# A minibinder against a Francisella prephenate/arogenate dehydrogenase family protein

The binder covered a largely hydrophobic surface made of a helix rich in methionine and phenylalanine, neighboring strands, and loops with charged residues at the rim. This surface belonged to a Francisella prephenate dehydrogenase/arogenate dehydrogenase family protein, possibly represented here by one domain.

Target sequence: MQKRICIIGGNGEMGQMTQNIFSKFLPEYILTIFDENDWQTPEQKLANQDIVILSVPIYLTTEIIKRTIPYLSKGTILADYTSIKKRTSRLYVS

Starting binder, 90 residues: MSKKKRKKLKKLKRFMKRFRKMGIHMPPKTLEEYKQASRNSLELVRDIYEALKKLMRSPLGETEEVEEAIKKLEEELKELEEEYDAIINA

A model of the two together, with the target as the first chain:
């Protein structure tokens, strides 16, 4: 079963490394790159994703989480590279 | 190990450090939705860790530094599995 992954900020250094790993070793994932221009029509890339990964500077993480959540399908995993393991029990209520 | 290979290993270690900080921000509405998100996250984490081990062995060769890094990666995955299992079985 193919899983759909979207990377917000996928052209940054960590996002590019993530993209390379998926393309080389995890081709069963359908990868979508979300860049700044996609904020014009965010639903086109954010809908129907299984996983959305935030690869943005740490000071933008809270803002981008808030902007992203309204467009996510039920059951979509939203993850980032700045979360601390202690926050894995933290839940966003939308 | 060459300077080029050491730089690649350093990048991979930095990636692993940031990946360990990955958290679930999905706003599940029920405990069952949270458990399912946790199962999906664990599957992703396992897939990424296996890919990282392959990447470290293939381009960097079998050195003591690489094998130590792989061993640490396996220990980290086991810890993450325990954390996810606690949620999934709650």
């Amino acid at each position: 079963m193919q899983k759909r992954i979207c990377i917000i900020g996928g052209n940054g250094e960590m996002g590019q490394m993530t993209q390379n790993i998926f393309s080389k070793f995890l081709p069963e994932y359908i990868l979508t790159i979300f860049d700044e221009n996609d904020w014009q029509t965010p639903e086109q890339k954010l809908a129907n994703q299984d996983i959305v990964i935030l690869s943005v500077p740490i000071y933008l993480t809270t803002e981008i989480i808030k902007r992203t959540i309204p467009y996510l399908s039920k059951g979509t995993i939203l993850a980032d590279y700045t979360s601390i393991k202690k926050r894995t029990s933290r839940l966003y209520v939308s | 190990m060459s300077k080029k290979k050491r730089k690649k290993l350093k990048k991979l270690k930095r990636f692993m450090k940031r990946f360990r900080k990955m958290g679930i921000h999905m706003p599940p509405k029920t405990l069952e939705e949270y458990k399912q998100a946790s199962r999906n996250s664990l599957e992703l984490v396992r897939d990424i860790y296996e890919a990282l081990k392959k990447l470290m062995r293939s381009p960097l060769g079998e050195t003591e530094e690489v094998e130590e890094a792989i061993k640490k990666l396996e220990e980290e995955l086991k810890e993450l599995e325990e954390e996810y299992d606690a949620i999934i079985n709650a």

All structures were modeled, and the effects on binding are estimates that no experiment has tested. Each step changed the parent sequence, meaning the best design up to then. Residues belong to the binder unless marked as the target's.

## The loop and its flanking helices

The prediction for G23S with D47F was that binding went far down. In the parent, loop residue G23 grazed target L78, A79 and D80, while D47 in helix 2 hydrogen-bonded to target Y29. Phenylalanine could not supply that bond, but the variant had no reliable placement, so the cause stayed open.

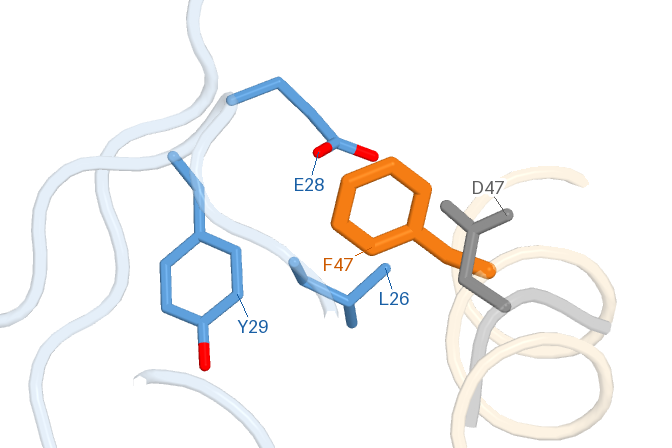
D47F, with the old side chain in gray, the new one in orange, and target L26, E28 and Y29 in blue. Here and below, any dashes link polar atoms that lie close in one sampled model; the description keeps to bonds found in a majority of the models.

Versus the parent sequence, the F15V and M26A variant was predicted to be much the weaker binder. F15 had rested against target M14, M17, T18 and I21, and M26 against target L72 and T76. Shortening both plausibly removed hydrophobic packing, though the modeled complex was too uncertain to confirm it.

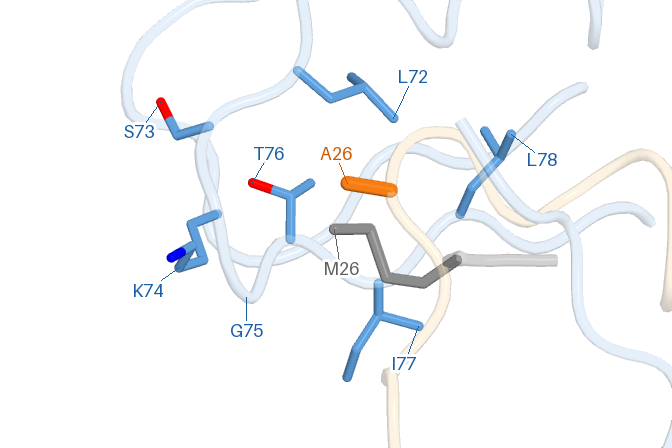
M26A overlaid on the parent's pose, beside target L72 through L78.

Once F19P, Y34F, D47S and A51Y were in the sequence, expected affinity was far lower. No dependable bound arrangement emerged. Proline may have disrupted helix 1 where F19 met target Y81, and tyrosine may have crowded target F25 and L26.

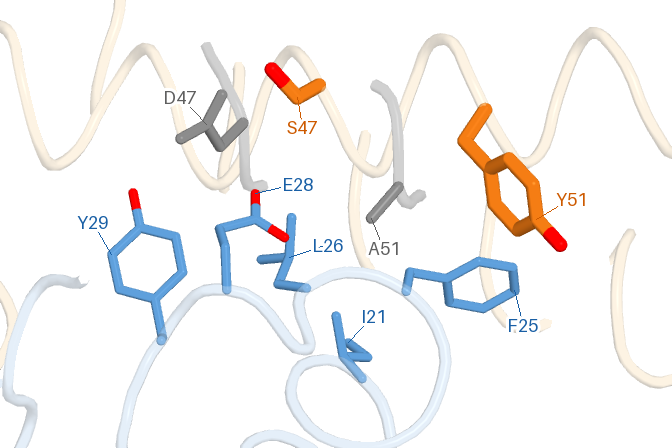
A51Y and D47S overlaid on the parent's pose, near target F25, L26 and Y29.

Next came R20M with E33Q, which improved predicted binding and were carried forward. Neither new residue held a steady contact, so local interactions did not explain the gain. Elsewhere, G23 acquired a backbone hydrogen bond with target D80, and M26 traded target T76 for I69.

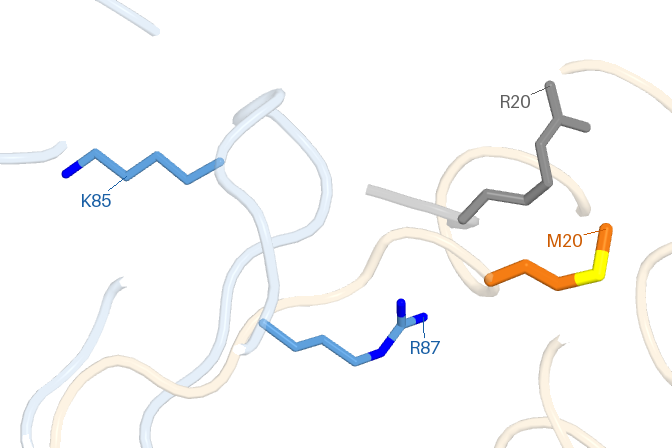
R20M, with target K85 and R87.

For K21N with P27F, the computed call was that binding went up, and both were kept. Position 21 remained marginal to the interface. Where P27 had met target L91 and V93, F27 reached target I69, L72, L78 and Y92. An aromatic ring filling this hydrophobic patch seemed the likelier contributor, although neither change was tried alone.

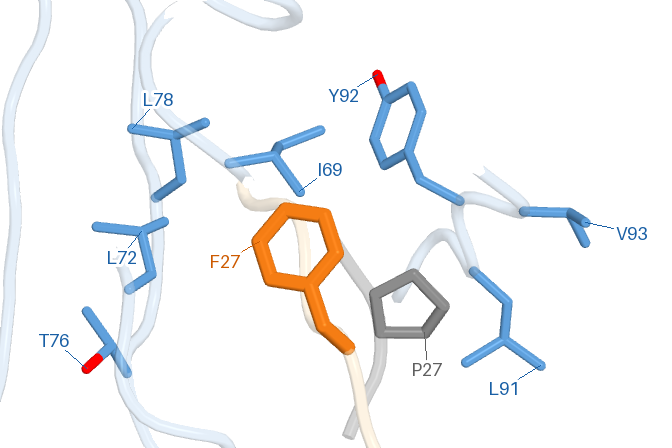
P27F among target I69, L72, L78, L91, Y92 and V93.

Compared with the parent sequence, the Q33E and L44F variant was modeled as about an equally good binder and was not adopted. E33 formed a salt bridge with target K74, and F44 added target I5 to the leucine's contacts with target F22, Y29 and I51. N40, however, lost its hydrogen bond to target K3, possibly offsetting the gains.

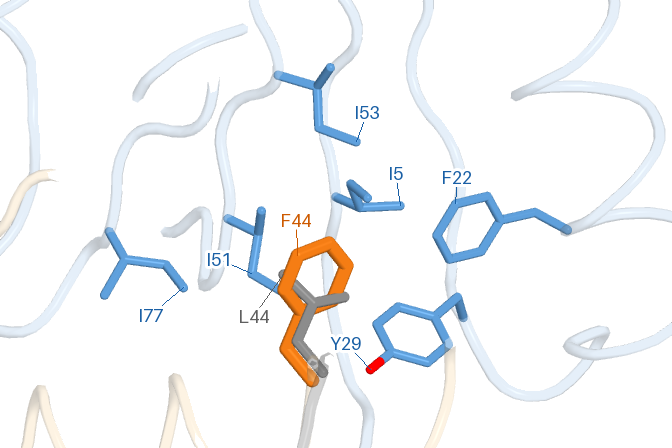
L44F, with target I5, F22, Y29 and I51.

With I24Q and K54L in place, predicted affinity fell sharply. I24 had lain loosely by target I77, L78 and A79, and K54 against target F25. A polar amide may have suited that hydrophobic strand poorly, but the variant could not be positioned with confidence.

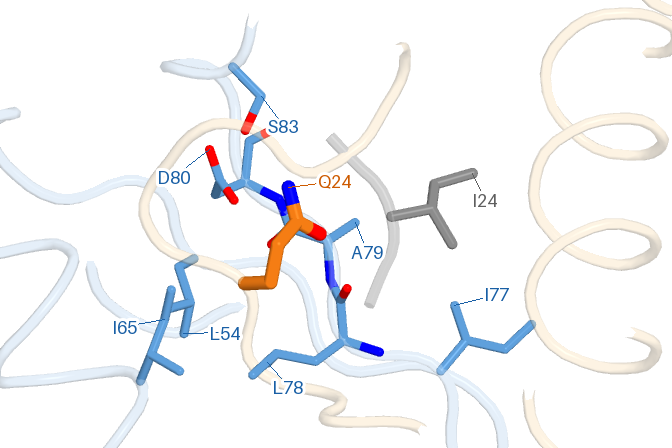
I24Q overlaid on the parent's pose, near target I77, L78, A79 and D80.

The step combining F27Q and P28M worsened computed binding. Q27 only skimmed the patch around target I69 that phenylalanine had occupied, and M28 gave up the proline's packing against target L91. Both losses suggested that this part of the loop depended on close nonpolar contact.

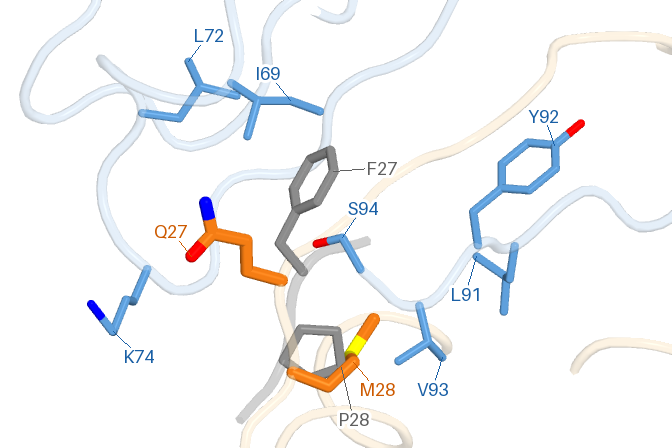
F27Q and P28M, with target I69, L72, L91 and Y92.

The forecast for N21L, M26S and F27W was that binding went down. L21 stayed peripheral, and S26 lacked the backbone hydrogen bond that M26 had made with target R90. W27 retained target I69 and L72 but lost L78 and Y92, so the larger ring apparently fitted less well.

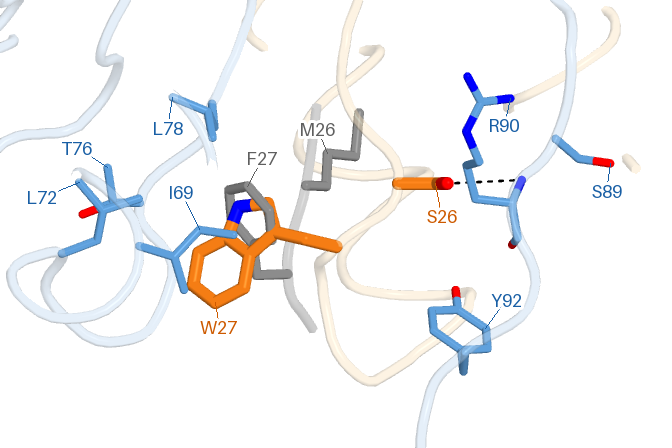
F27W and M26S, with target I69, L72, L78, R90 and Y92.

## The target's helix face and strand edge

Against the parent sequence, R18K with A51G was expected to bind about equally well, so the parent stayed. K18 kept the arginine's contact with target M14 and added Y81, whereas G51 surrendered the alanine's packing against target F25 and L26. The effects may have canceled, or both may have been small.

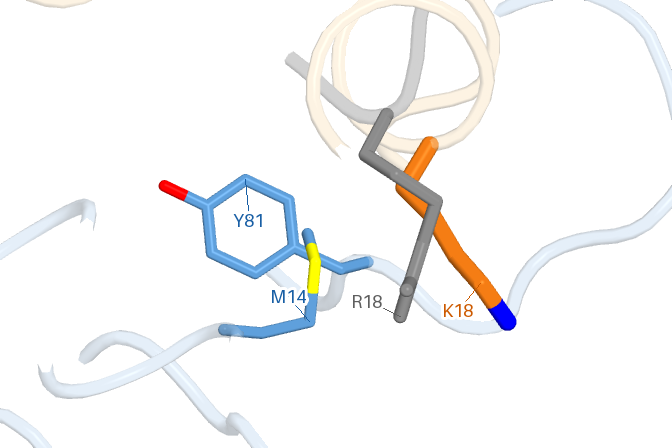
R18K beside target M14 and Y81.

Once I24L, H25Q, P28A and L44F were introduced, modeled affinity was lower. L24 and F44 gained packing, but A28 loosened from target L91. Q25 preserved the backbone bond to target L78 while losing the histidine's packing and its hydrogen bonds to target D80 and Y92. These losses plausibly outweighed the added hydrophobic contact.

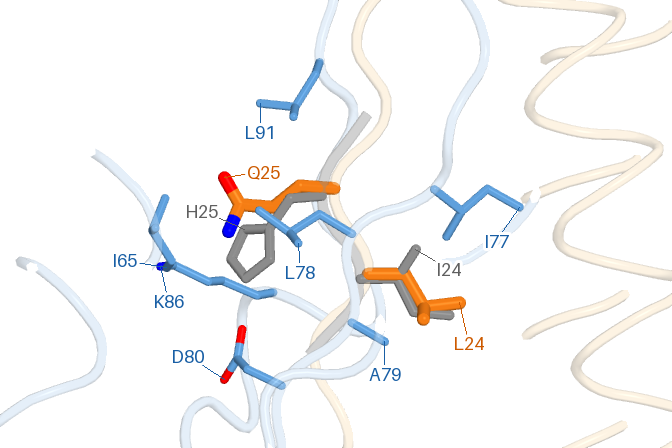
H25Q and I24L, with target I77, L78, A79 and D80.

The pairing of G23P and I48F strengthened predicted binding and became the parent. P23 maintained the backbone bond to target D80 and nestled against target D80 and S83, perhaps also stiffening the loop. Isoleucine at 48 had packed only against target F22, whereas the broader ring also covered target T18, I21 and L26. Either change could have helped.

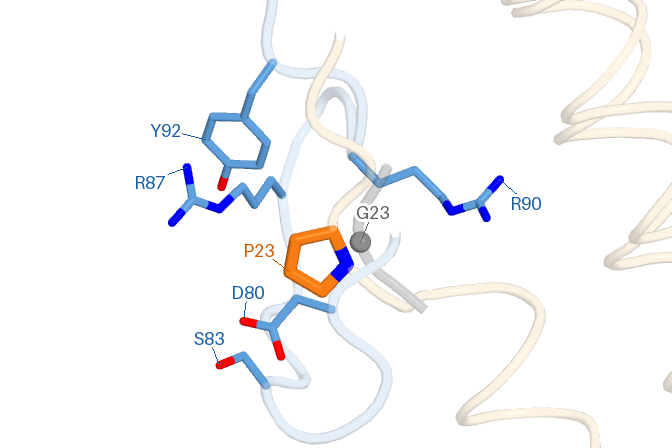
G23P, with target D80, S83 and R87.

For Q33E, L52F and L55F, the prediction was that binding went up, and all were retained. E33 paired with target K74, while F52, like the leucine before it, only brushed target I21. F55 added target M17 to the existing contacts with target I21 and F25, suggesting fuller coverage of the hydrophobic helix face.

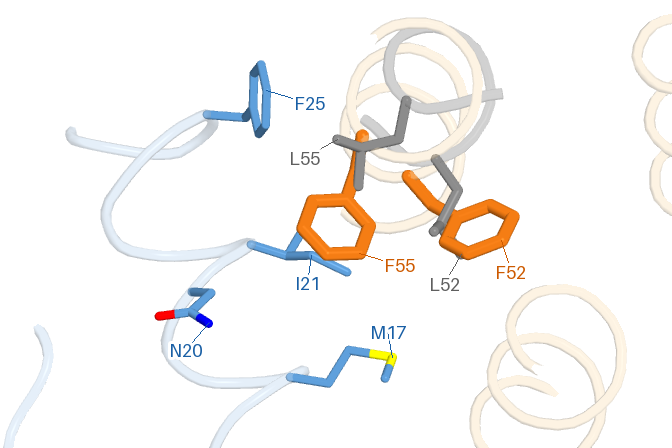
L55F and L52F, with target M17, N20, I21 and F25.

Relative to the parent sequence, the M26Q and L44F variant was computed to be a far weaker binder. F44 again added target I5, but Q26 lost the methionine's packing against target L91 and its backbone bonds to target Y92 and S94. Release of this loop segment was the more plausible cause.

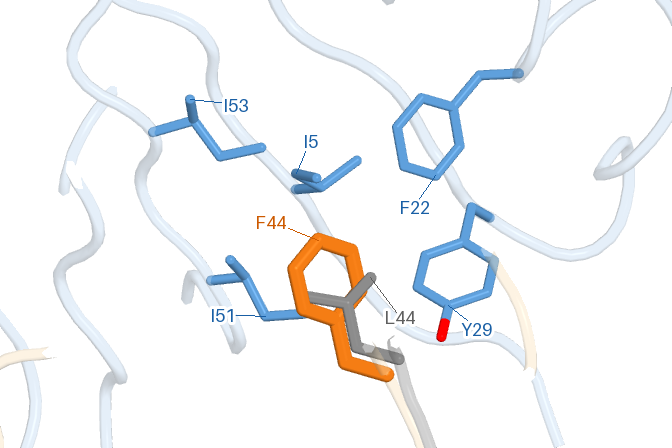
L44F, with target I5, F22, Y29, I51 and I53.

## The charged rim and hydrophobic center

With K7E, A37L and L60V in the sequence, expected affinity was much lower. Positions 7 and 60 had no lasting target contact before or after, and L37 gained packing against target G75 and I77. The harm may have been indirect, since K11 lost its salt bridge to target E13 and M26 its backbone bond to target Y92.

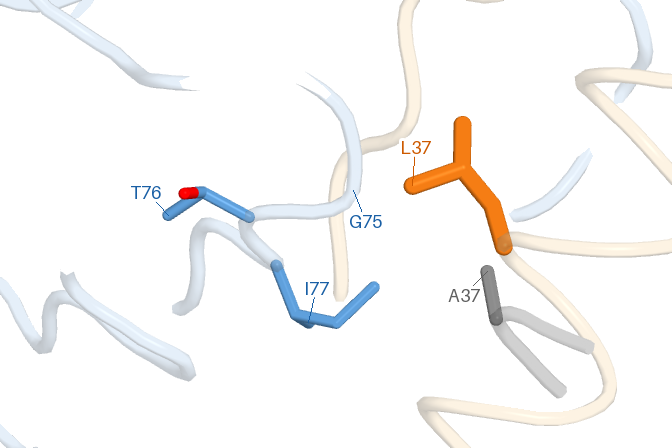
A37L beside target G75, T76 and I77.

Then came K11E with E33R, which greatly worsened modeled binding. E11 put a negative charge beside target E13, where lysine had formed a salt bridge, and R33 gave up the bridge to target K74. Lost charge complementarity was the likely reason, though the two reversals were not separated.

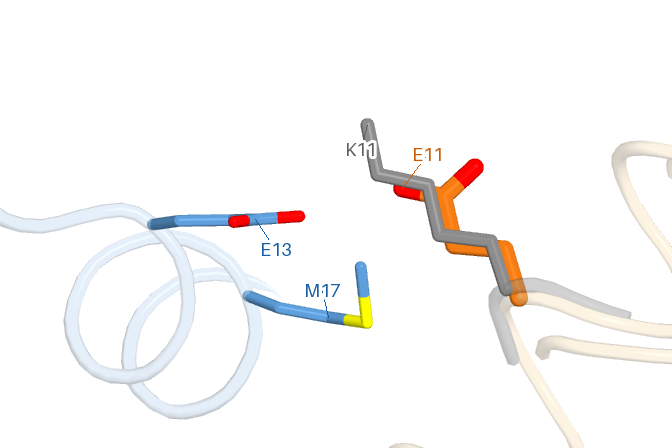
K11E, with target E13 and M17.

The computed call for F48V with Y84V was that binding dropped steeply. V48 held target F22 but no longer reached T18 or I21, and V84 in helix 3 lost the tyrosine's contact with target L91. Valine was probably too short at one or both sites.

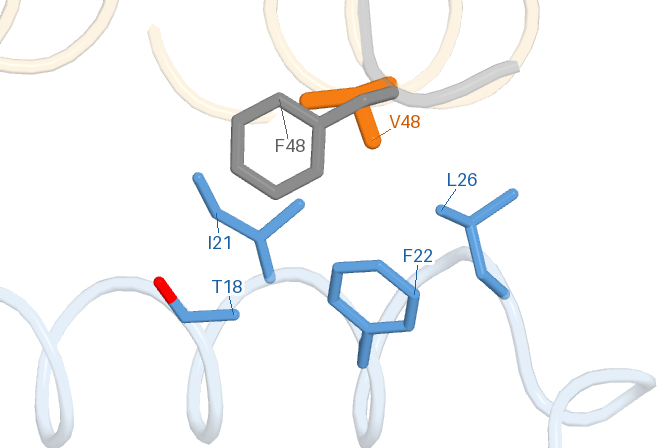
F48V, with target T18, I21, F22 and L26.

Versus the parent sequence, the F19L, A37L, L44F and L80I variant was predicted to be the stronger binder and was kept. L19 let go of target Y81, which F15 and R18 took up. L37 met target G75, F44 exchanged target Y29 for I53, and I80 stayed against target R87. Because A37L and L44F had also appeared in weaker variants, the gain may have depended on joint repacking.

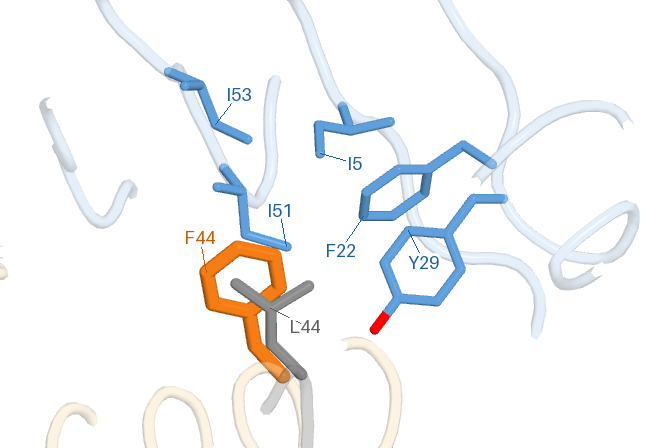
L44F among target F22, Y29, I51 and I53.

## The interface as a whole

That step gave the best design overall, with a confidently modeled interface and far better predicted binding than the start. It carried F19L, R20M, K21N, G23P, P27F, A37L, L44F, I48F, L52F, L55F and L80I, with position 33 back at glutamate.

Final binder: MSKKKRKKLKKLKRFMKRLMNMPIHMFPKTLEEYKQLSRNSLEFVRDFYEAFKKFMRSPLGETEEVEEAIKKLEEELKEIEEEYDAIINA

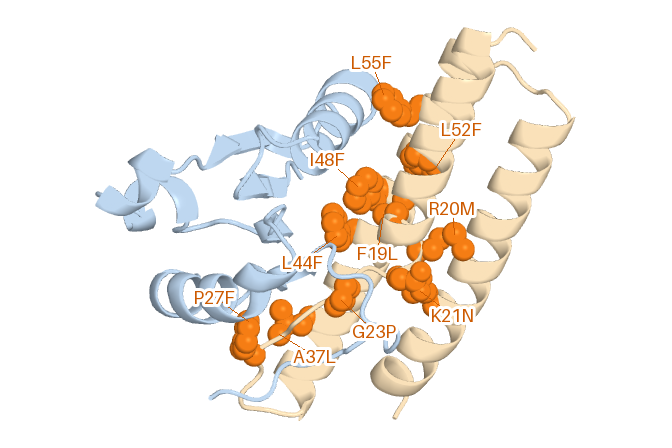
The final complex, with the target pale blue, the binder pale orange, and side chains differing from the start as orange spheres.

The predictions favored broad hydrophobic side chains over the target helix from M14 to F25, supplied by binder F15, F48 and F55. In the loop they favored P23 and H25 making backbone bonds to target D80 and L78, with isoleucine at 24, methionine at 26 and phenylalanine at 27. At the rim, the preferred design paired opposite charges: K11 with target E13, E33 with target K74, E43 with target K3, and E76 and E83 with target R87.

The predictions argued against valine at 15 or 48, glutamine at 24 through 27, tryptophan at 27, proline within helix 1, replacing D47, and reversing the charges at 11 and 33. Each of these was tried alongside other changes, so the preferences at single positions remain inferences.